# Reading the interface of a minibinder for an HD domain protein

The starting design is a helical minibinder of 67 residues. It rests its first two helices and adjoining loops against an HD domain-containing protein from a Chloroflexota bacterium.

Target sequence: MAREILGGFQLPDGVVRHSEGVHRVAAEAARLVSEAGIPLDRQLVESAALLHDIDKLEVRDRPAEHGLRGAVLLEQLGHPELAMPVASHPVSCLLDDDRFPRGWPSVLVAVADRHVAQCFLTVDERLDDMARRHPEYRGPIEAARRPARALAAQVAEAVGLEPPELVERLRAAWERGA

Starting binder sequence: MAEDELADMSPEEFARTVERFARAGLLSVESAKRYLAAYLRRFGGDDPESVRRIEEVVARLEERARR

The binder's first helix lies along target R149 and A153. Its second helix and the following loop cover a largely hydrophobic patch that includes target F100, W104, V107 and L151, with salt bridges to target D97 and R146 nearby.

None of these binders has been made or assayed, so every structure and binding effect is a prediction. Mutations always refer to the binder, and each mutant is built on and compared with the reference, the best design up to that point.

## Mutant 1

Problem: What happens to predicted binding with R16Y?

Solution: It gets weaker. Arginine and tyrosine at this second-helix position both only graze target D97, so the contacts do not explain the loss. A positive charge may simply suit the nearby aspartate better.

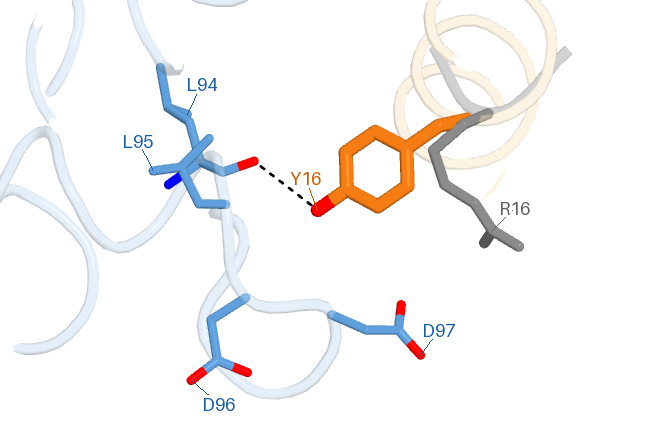
R16Y, with the old side chain in gray, the new one in orange, and target L94, L95, D96 and D97 in blue. Dashes in these pictures mark polar contacts in a single prediction; some don't hold up in repeat predictions, and the text doesn't count them.

## Mutant 2

Problem: How does E13F compare with the reference?

Solution: It is expected to fall far short. E13, in the second helix, forms a salt bridge with target R146, and the mutant cannot be placed reliably on the target. Losing the charge pair and adding a bulky ring are both plausible causes.

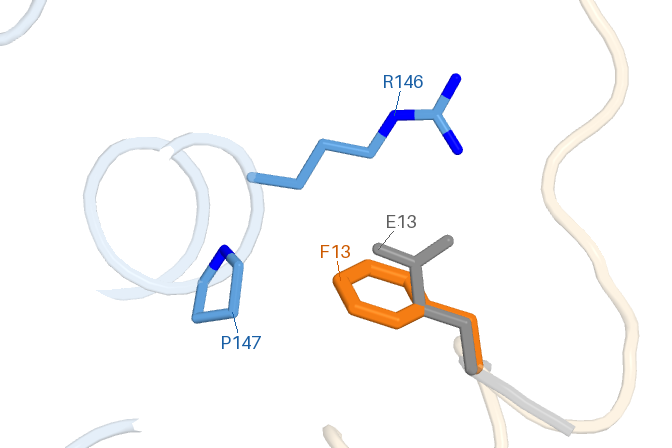
E13F beside target R146 and P147.

## Mutant 3

Problem: Is E5A/E13A tolerated without loss of predicted affinity?

Solution: No, much of it is lost. In the reference, binder E5 lies against target R149 and binder E13 pairs with target R146. Alanines offer these arginines neither reach nor negative charge, which may be why no clear binding mode emerges. The two effects cannot be separated.

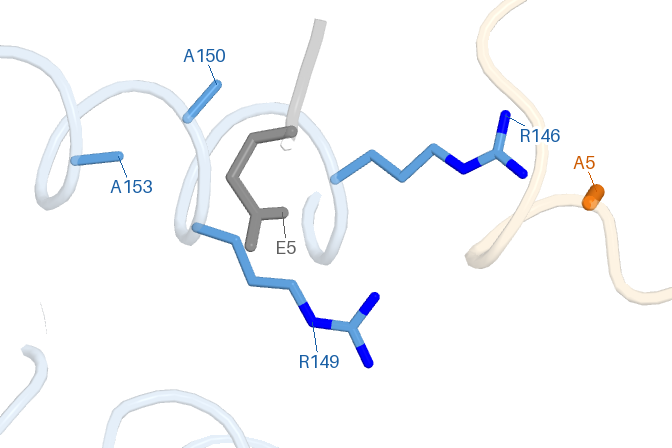
E5A with target R146, R149, A150 and A153.

## Mutant 4

Problem: Does M9L/L26M strengthen modelled binding?

Solution: No, it becomes far weaker. Both positions are in loops: M9 brushes target R146 and A150, while L26 nestles against target W104, V107 and Q154. The mutant's placement is uncertain. Both swaps stay hydrophobic, suggesting that shape matters at one site or both.

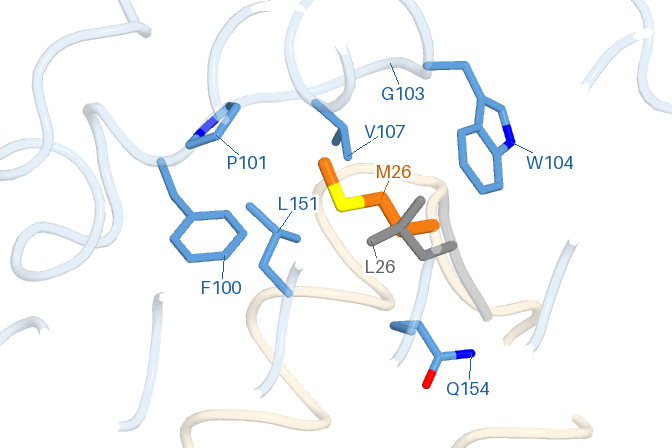
L26M among target W104, V107, L151 and Q154.

## Mutant 5

Problem: Which word fits the predicted binding of F21L, stronger or weaker?

Solution: Weaker, by a wide margin. F21 reaches from the second helix to target F100, A150, L151 and Q154. With leucine, the binder has no dependable position. A smaller, nonaromatic side chain probably cannot replace the broad ring against this patch.

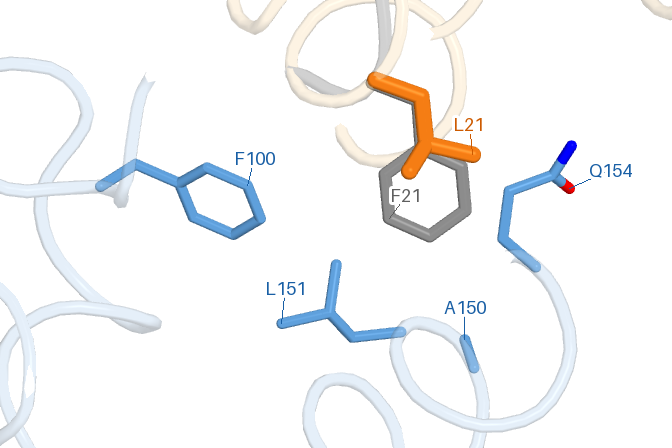
F21L facing target F100, A150, L151 and Q154.

## Mutant 6

Problem: In choosing designs to keep, should we expect E5A/L26F to bind worse than the reference?

Solution: Yes, it is predicted to bind far worse. E5A trims the side chain lying on target R149, and L26F puts a rigid ring where leucine meets target W104, V107 and Q154. Lost contact or crowding could be responsible, but the modelled complex is too uncertain to tell.

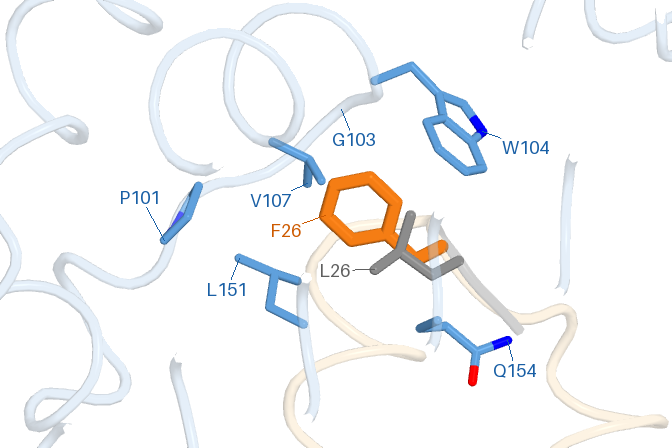
L26F near target W104, V107, L151 and Q154.

## Mutant 7

Problem: What happens to computed binding if we go with E13D/F21S?

Solution: It weakens sharply, leaving no well-defined complex. Aspartate keeps the charge that pairs with target R146 but shortens its reach. Serine replaces the ring against target F100 and L151 with a small polar group. Given F21L, losing the ring may be enough, though neither mutation is isolated here.

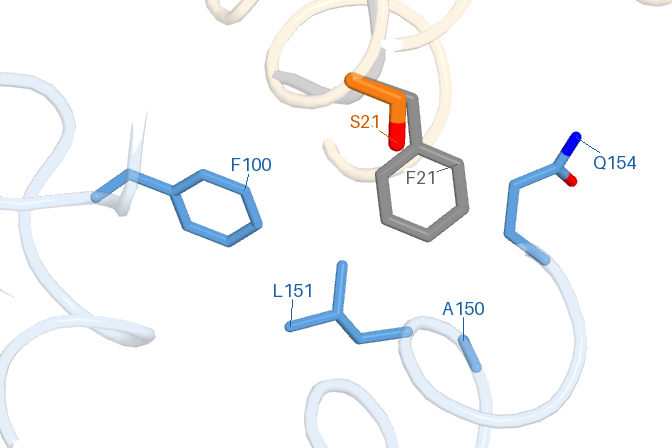
F21S with target F100, A150, L151 and Q154.

## Mutant 8

Problem: How does E5R measure up against the reference?

Solution: It is predicted to underperform badly. The first-helix glutamate rests on target R149, and the arginine mutant finds no convincing fit. Reversing the charge likely brings repulsion from a surface that already carries target R146 and R149.

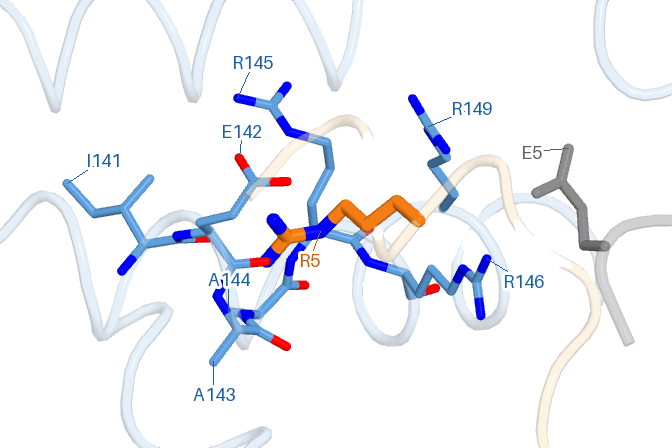
E5R near target E142, R145, R146 and R149.

## Mutant 9

Problem: Is L26I tolerated without loss of affinity?

Solution: Yes, and predicted affinity even improves greatly. Isoleucine keeps leucine's contacts with target W104, V107 and Q154, and adds a backbone hydrogen bond to that glutamine. Branching closer to the backbone may settle the loop into a better-fitting shape.

Elsewhere, binder M1 shifts from target E157 to E162, and binder S31 comes to lie against target E157. Binder E3 also approaches that glutamate, a potentially unfavorable pairing of like charges. L26I is carried forward as the reference.

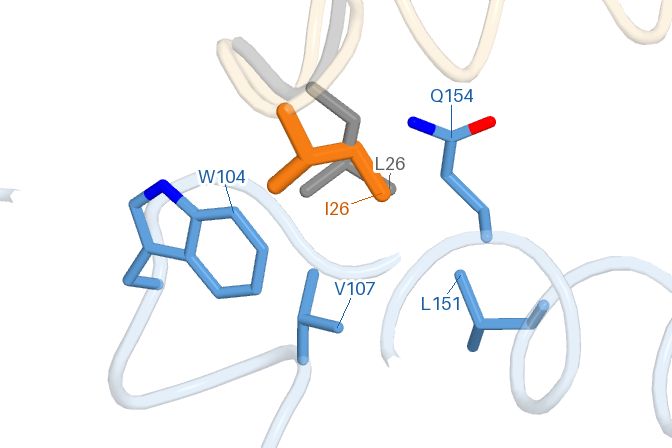
L26I among target W104, V107, L151 and Q154.

## Mutant 10

Problem: Does D8L/R34K strengthen binding to the target?

Solution: No, predicted binding is much weaker. D8, in the first helix, has a backbone hydrogen bond to target R146, and R34, in the third, forms a salt bridge with target E157. The mutant's arrangement is unresolved. Leucine removes a polar group near the target arginine, while lysine keeps the charge with less reach, and either could matter.

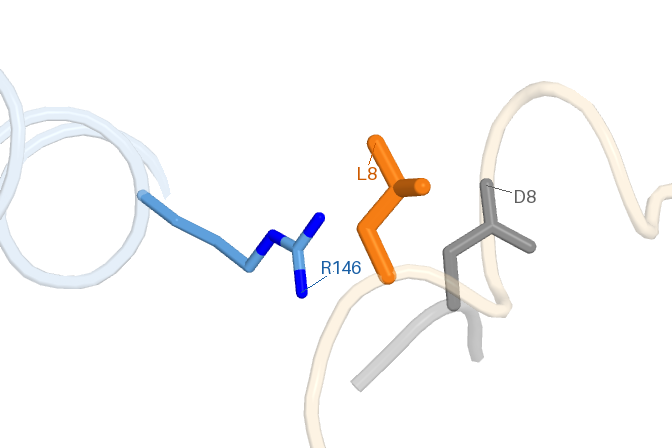
D8L beside target R146.

## Mutant 11

Problem: Stronger or weaker: which describes the modelled binding of M9Q/S31E?

Solution: Much weaker. In the reference, binder M9 leans on target R146, and S31 in the third helix hydrogen-bonds to target E157. The mutant yields no trustworthy geometry. Glutamate at 31 could repel the target glutamate, and a polar residue at 9 could loosen packing.

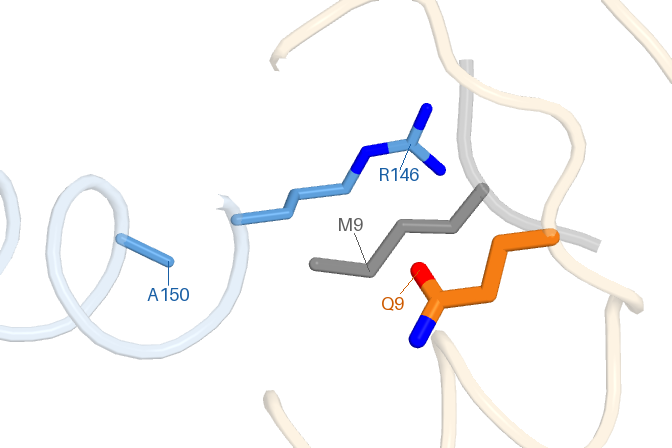
M9Q with target R146 and A150.

## Mutant 12

Problem: For deciding what to keep, should D8W bind worse than the reference?

Solution: Yes, it is expected to bind far worse. The backbone hydrogen bond between position 8 and target R146 need not require aspartate, yet with tryptophan the binder cannot be positioned with confidence. The large indole may fit poorly where a small polar group sits beside the arginine.

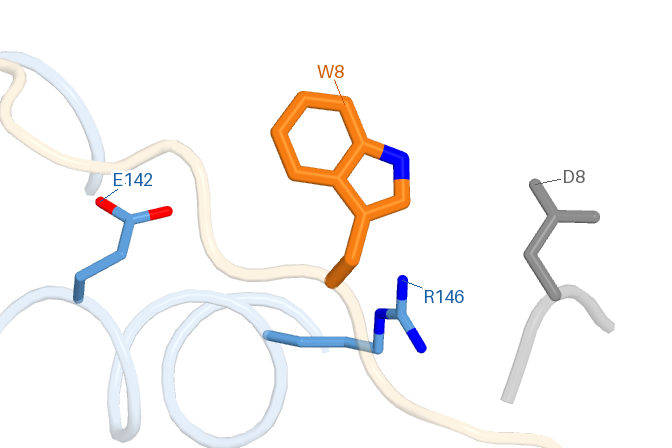
D8W near target E142 and R146.

## Mutant 13

Problem: What does M9V/R20K do to predicted binding?

Solution: It weakens it greatly. R20, in the second helix, hydrogen-bonds to the backbone of target L94 and L95, pairs with target D97 and lies on target F100. Lysine may not reproduce that network, and valine may not reach target R146 as M9 does. With no reliable structure or single mutant, the cause stays open.

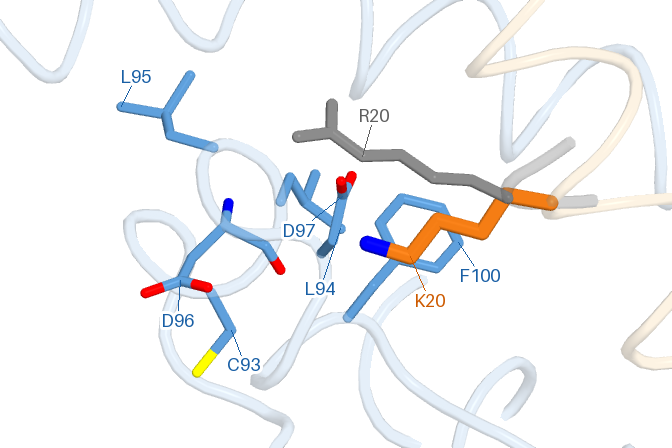
R20K with target L94, L95, D97 and F100.

## Mutant 14

Problem: How does F21I/S31L fare relative to the reference?

Solution: It is computed to do far worse, with no settled position on the target. Isoleucine removes the ring that meets target F100 and L151, and leucine removes the hydroxyl that bonds to target E157. The result fits a need for phenylalanine at 21, although S31L may contribute.

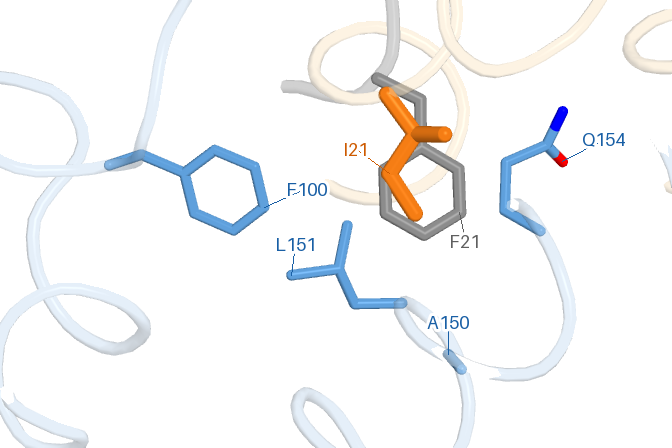
F21I facing target F100, A150, L151 and Q154.

## Mutant 15

Problem: Can the binder take M1G/Y35F without losing affinity?

Solution: Yes, and predicted affinity improves. Binder M1 rests against target E162, which glycine hardly reaches. Y35, in the third helix, touches and hydrogen-bonds to target Q154, whereas phenylalanine only skims it.

New packing appears between binder A2 and target Q154, binder D8 and target R146, and binder R23 and target R102, while binder S31 loses its packing against target E157. A small resettling may outweigh the lost contacts, but neither mutation can be credited alone. Both join L26I in the reference.

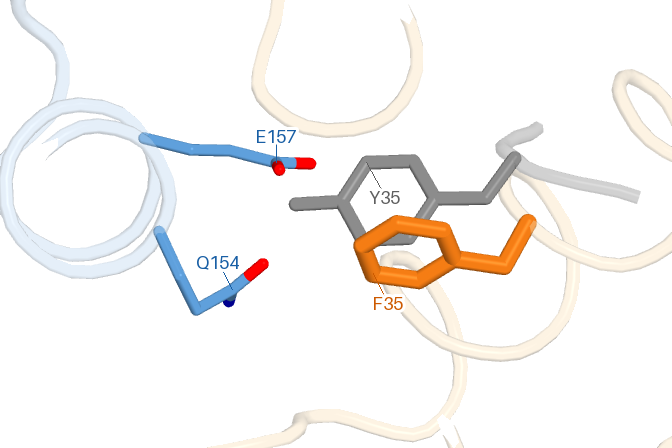
Y35F beside target Q154 and E157.

## Mutant 16

Problem: Does A24Q/R34H tighten modelled binding?

Solution: No, it becomes far weaker. Binder A24 sits against target F100, close enough for a backbone-to-backbone hydrogen bond with target G103. Glutamine may be too large there, and the shorter, mostly neutral histidine is unlikely to keep the salt bridge to target E157. The mutant's own contacts cannot be read reliably.

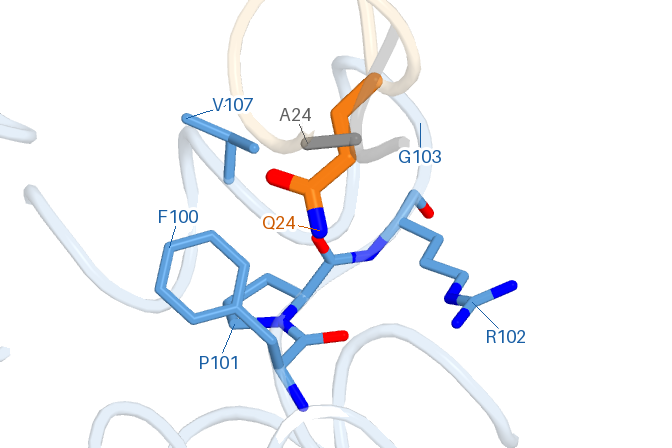
A24Q near target F100, R102, G103 and V107.

## Mutant 17

Problem: When sorting designs to keep, should we expect D8Q/R20V to bind worse than the reference?

Solution: No, it is predicted to bind better. Glutamine at 8 stays against target R146 but gives up the salt bridge that aspartate makes in the reference. Valine at 20 touches target D97 and F100, without arginine's salt bridge or hydrogen bonds.

Binder R16 now pairs with target D97 and bonds to the backbone of target L94. The smaller valine may give it room to take over this role, although the two mutations are not tested apart. Both are carried forward.

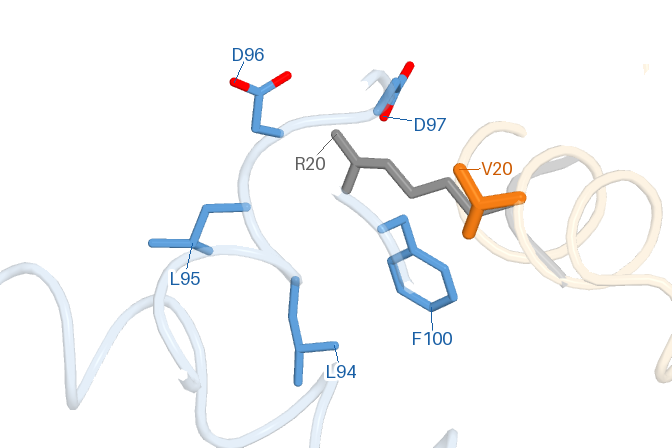
R20V with target L94, L95, D97 and F100.

## What this target wants from a binder

The best design overall is M1G/D8Q/R20V/L26I/Y35F. It has a confidently modelled interface and is predicted to bind far better than the starting design.

Final binder sequence: GAEDELAQMSPEEFARTVEVFARAGILSVESAKRFLAAYLRRFGGDDPESVRRIEEVVARLEERARR

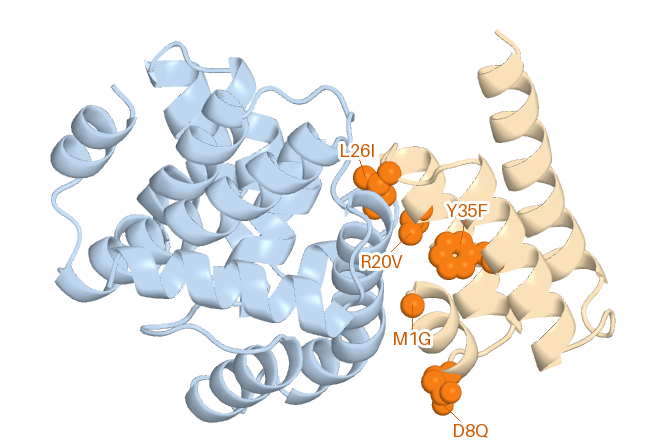
The whole final complex, with the target in pale blue, the binder in pale orange and side chains that differ from the start as orange spheres.

The predictions favor a precisely shaped hydrophobic center: phenylalanine at binder position 21 against target F100, A150 and L151, and isoleucine at 26 against target W104, V107 and Q154. A small alanine at 24 appears to suit the close backbone approach to target G103.

Around that center, they favor an arginine reaching target D97 and the neighboring backbone, supplied by binder R16 when position 20 is valine. Binder S31 and R34 provide a hydroxyl and a positive charge for target E157, though neither is varied alone. Facing target R146 and R149, the favored design has glutamate at 5, glutamine at 8 and methionine at 9. Binder E13 also seems worth keeping, although its starting salt bridge is absent from the final model.

The predictions argue against a positive charge at 5, tryptophan at 8, aromatic replacements at 13 or 16, and loss of the ring at 21. Methionine and phenylalanine at 26 are also suspect, but appear only alongside other mutations.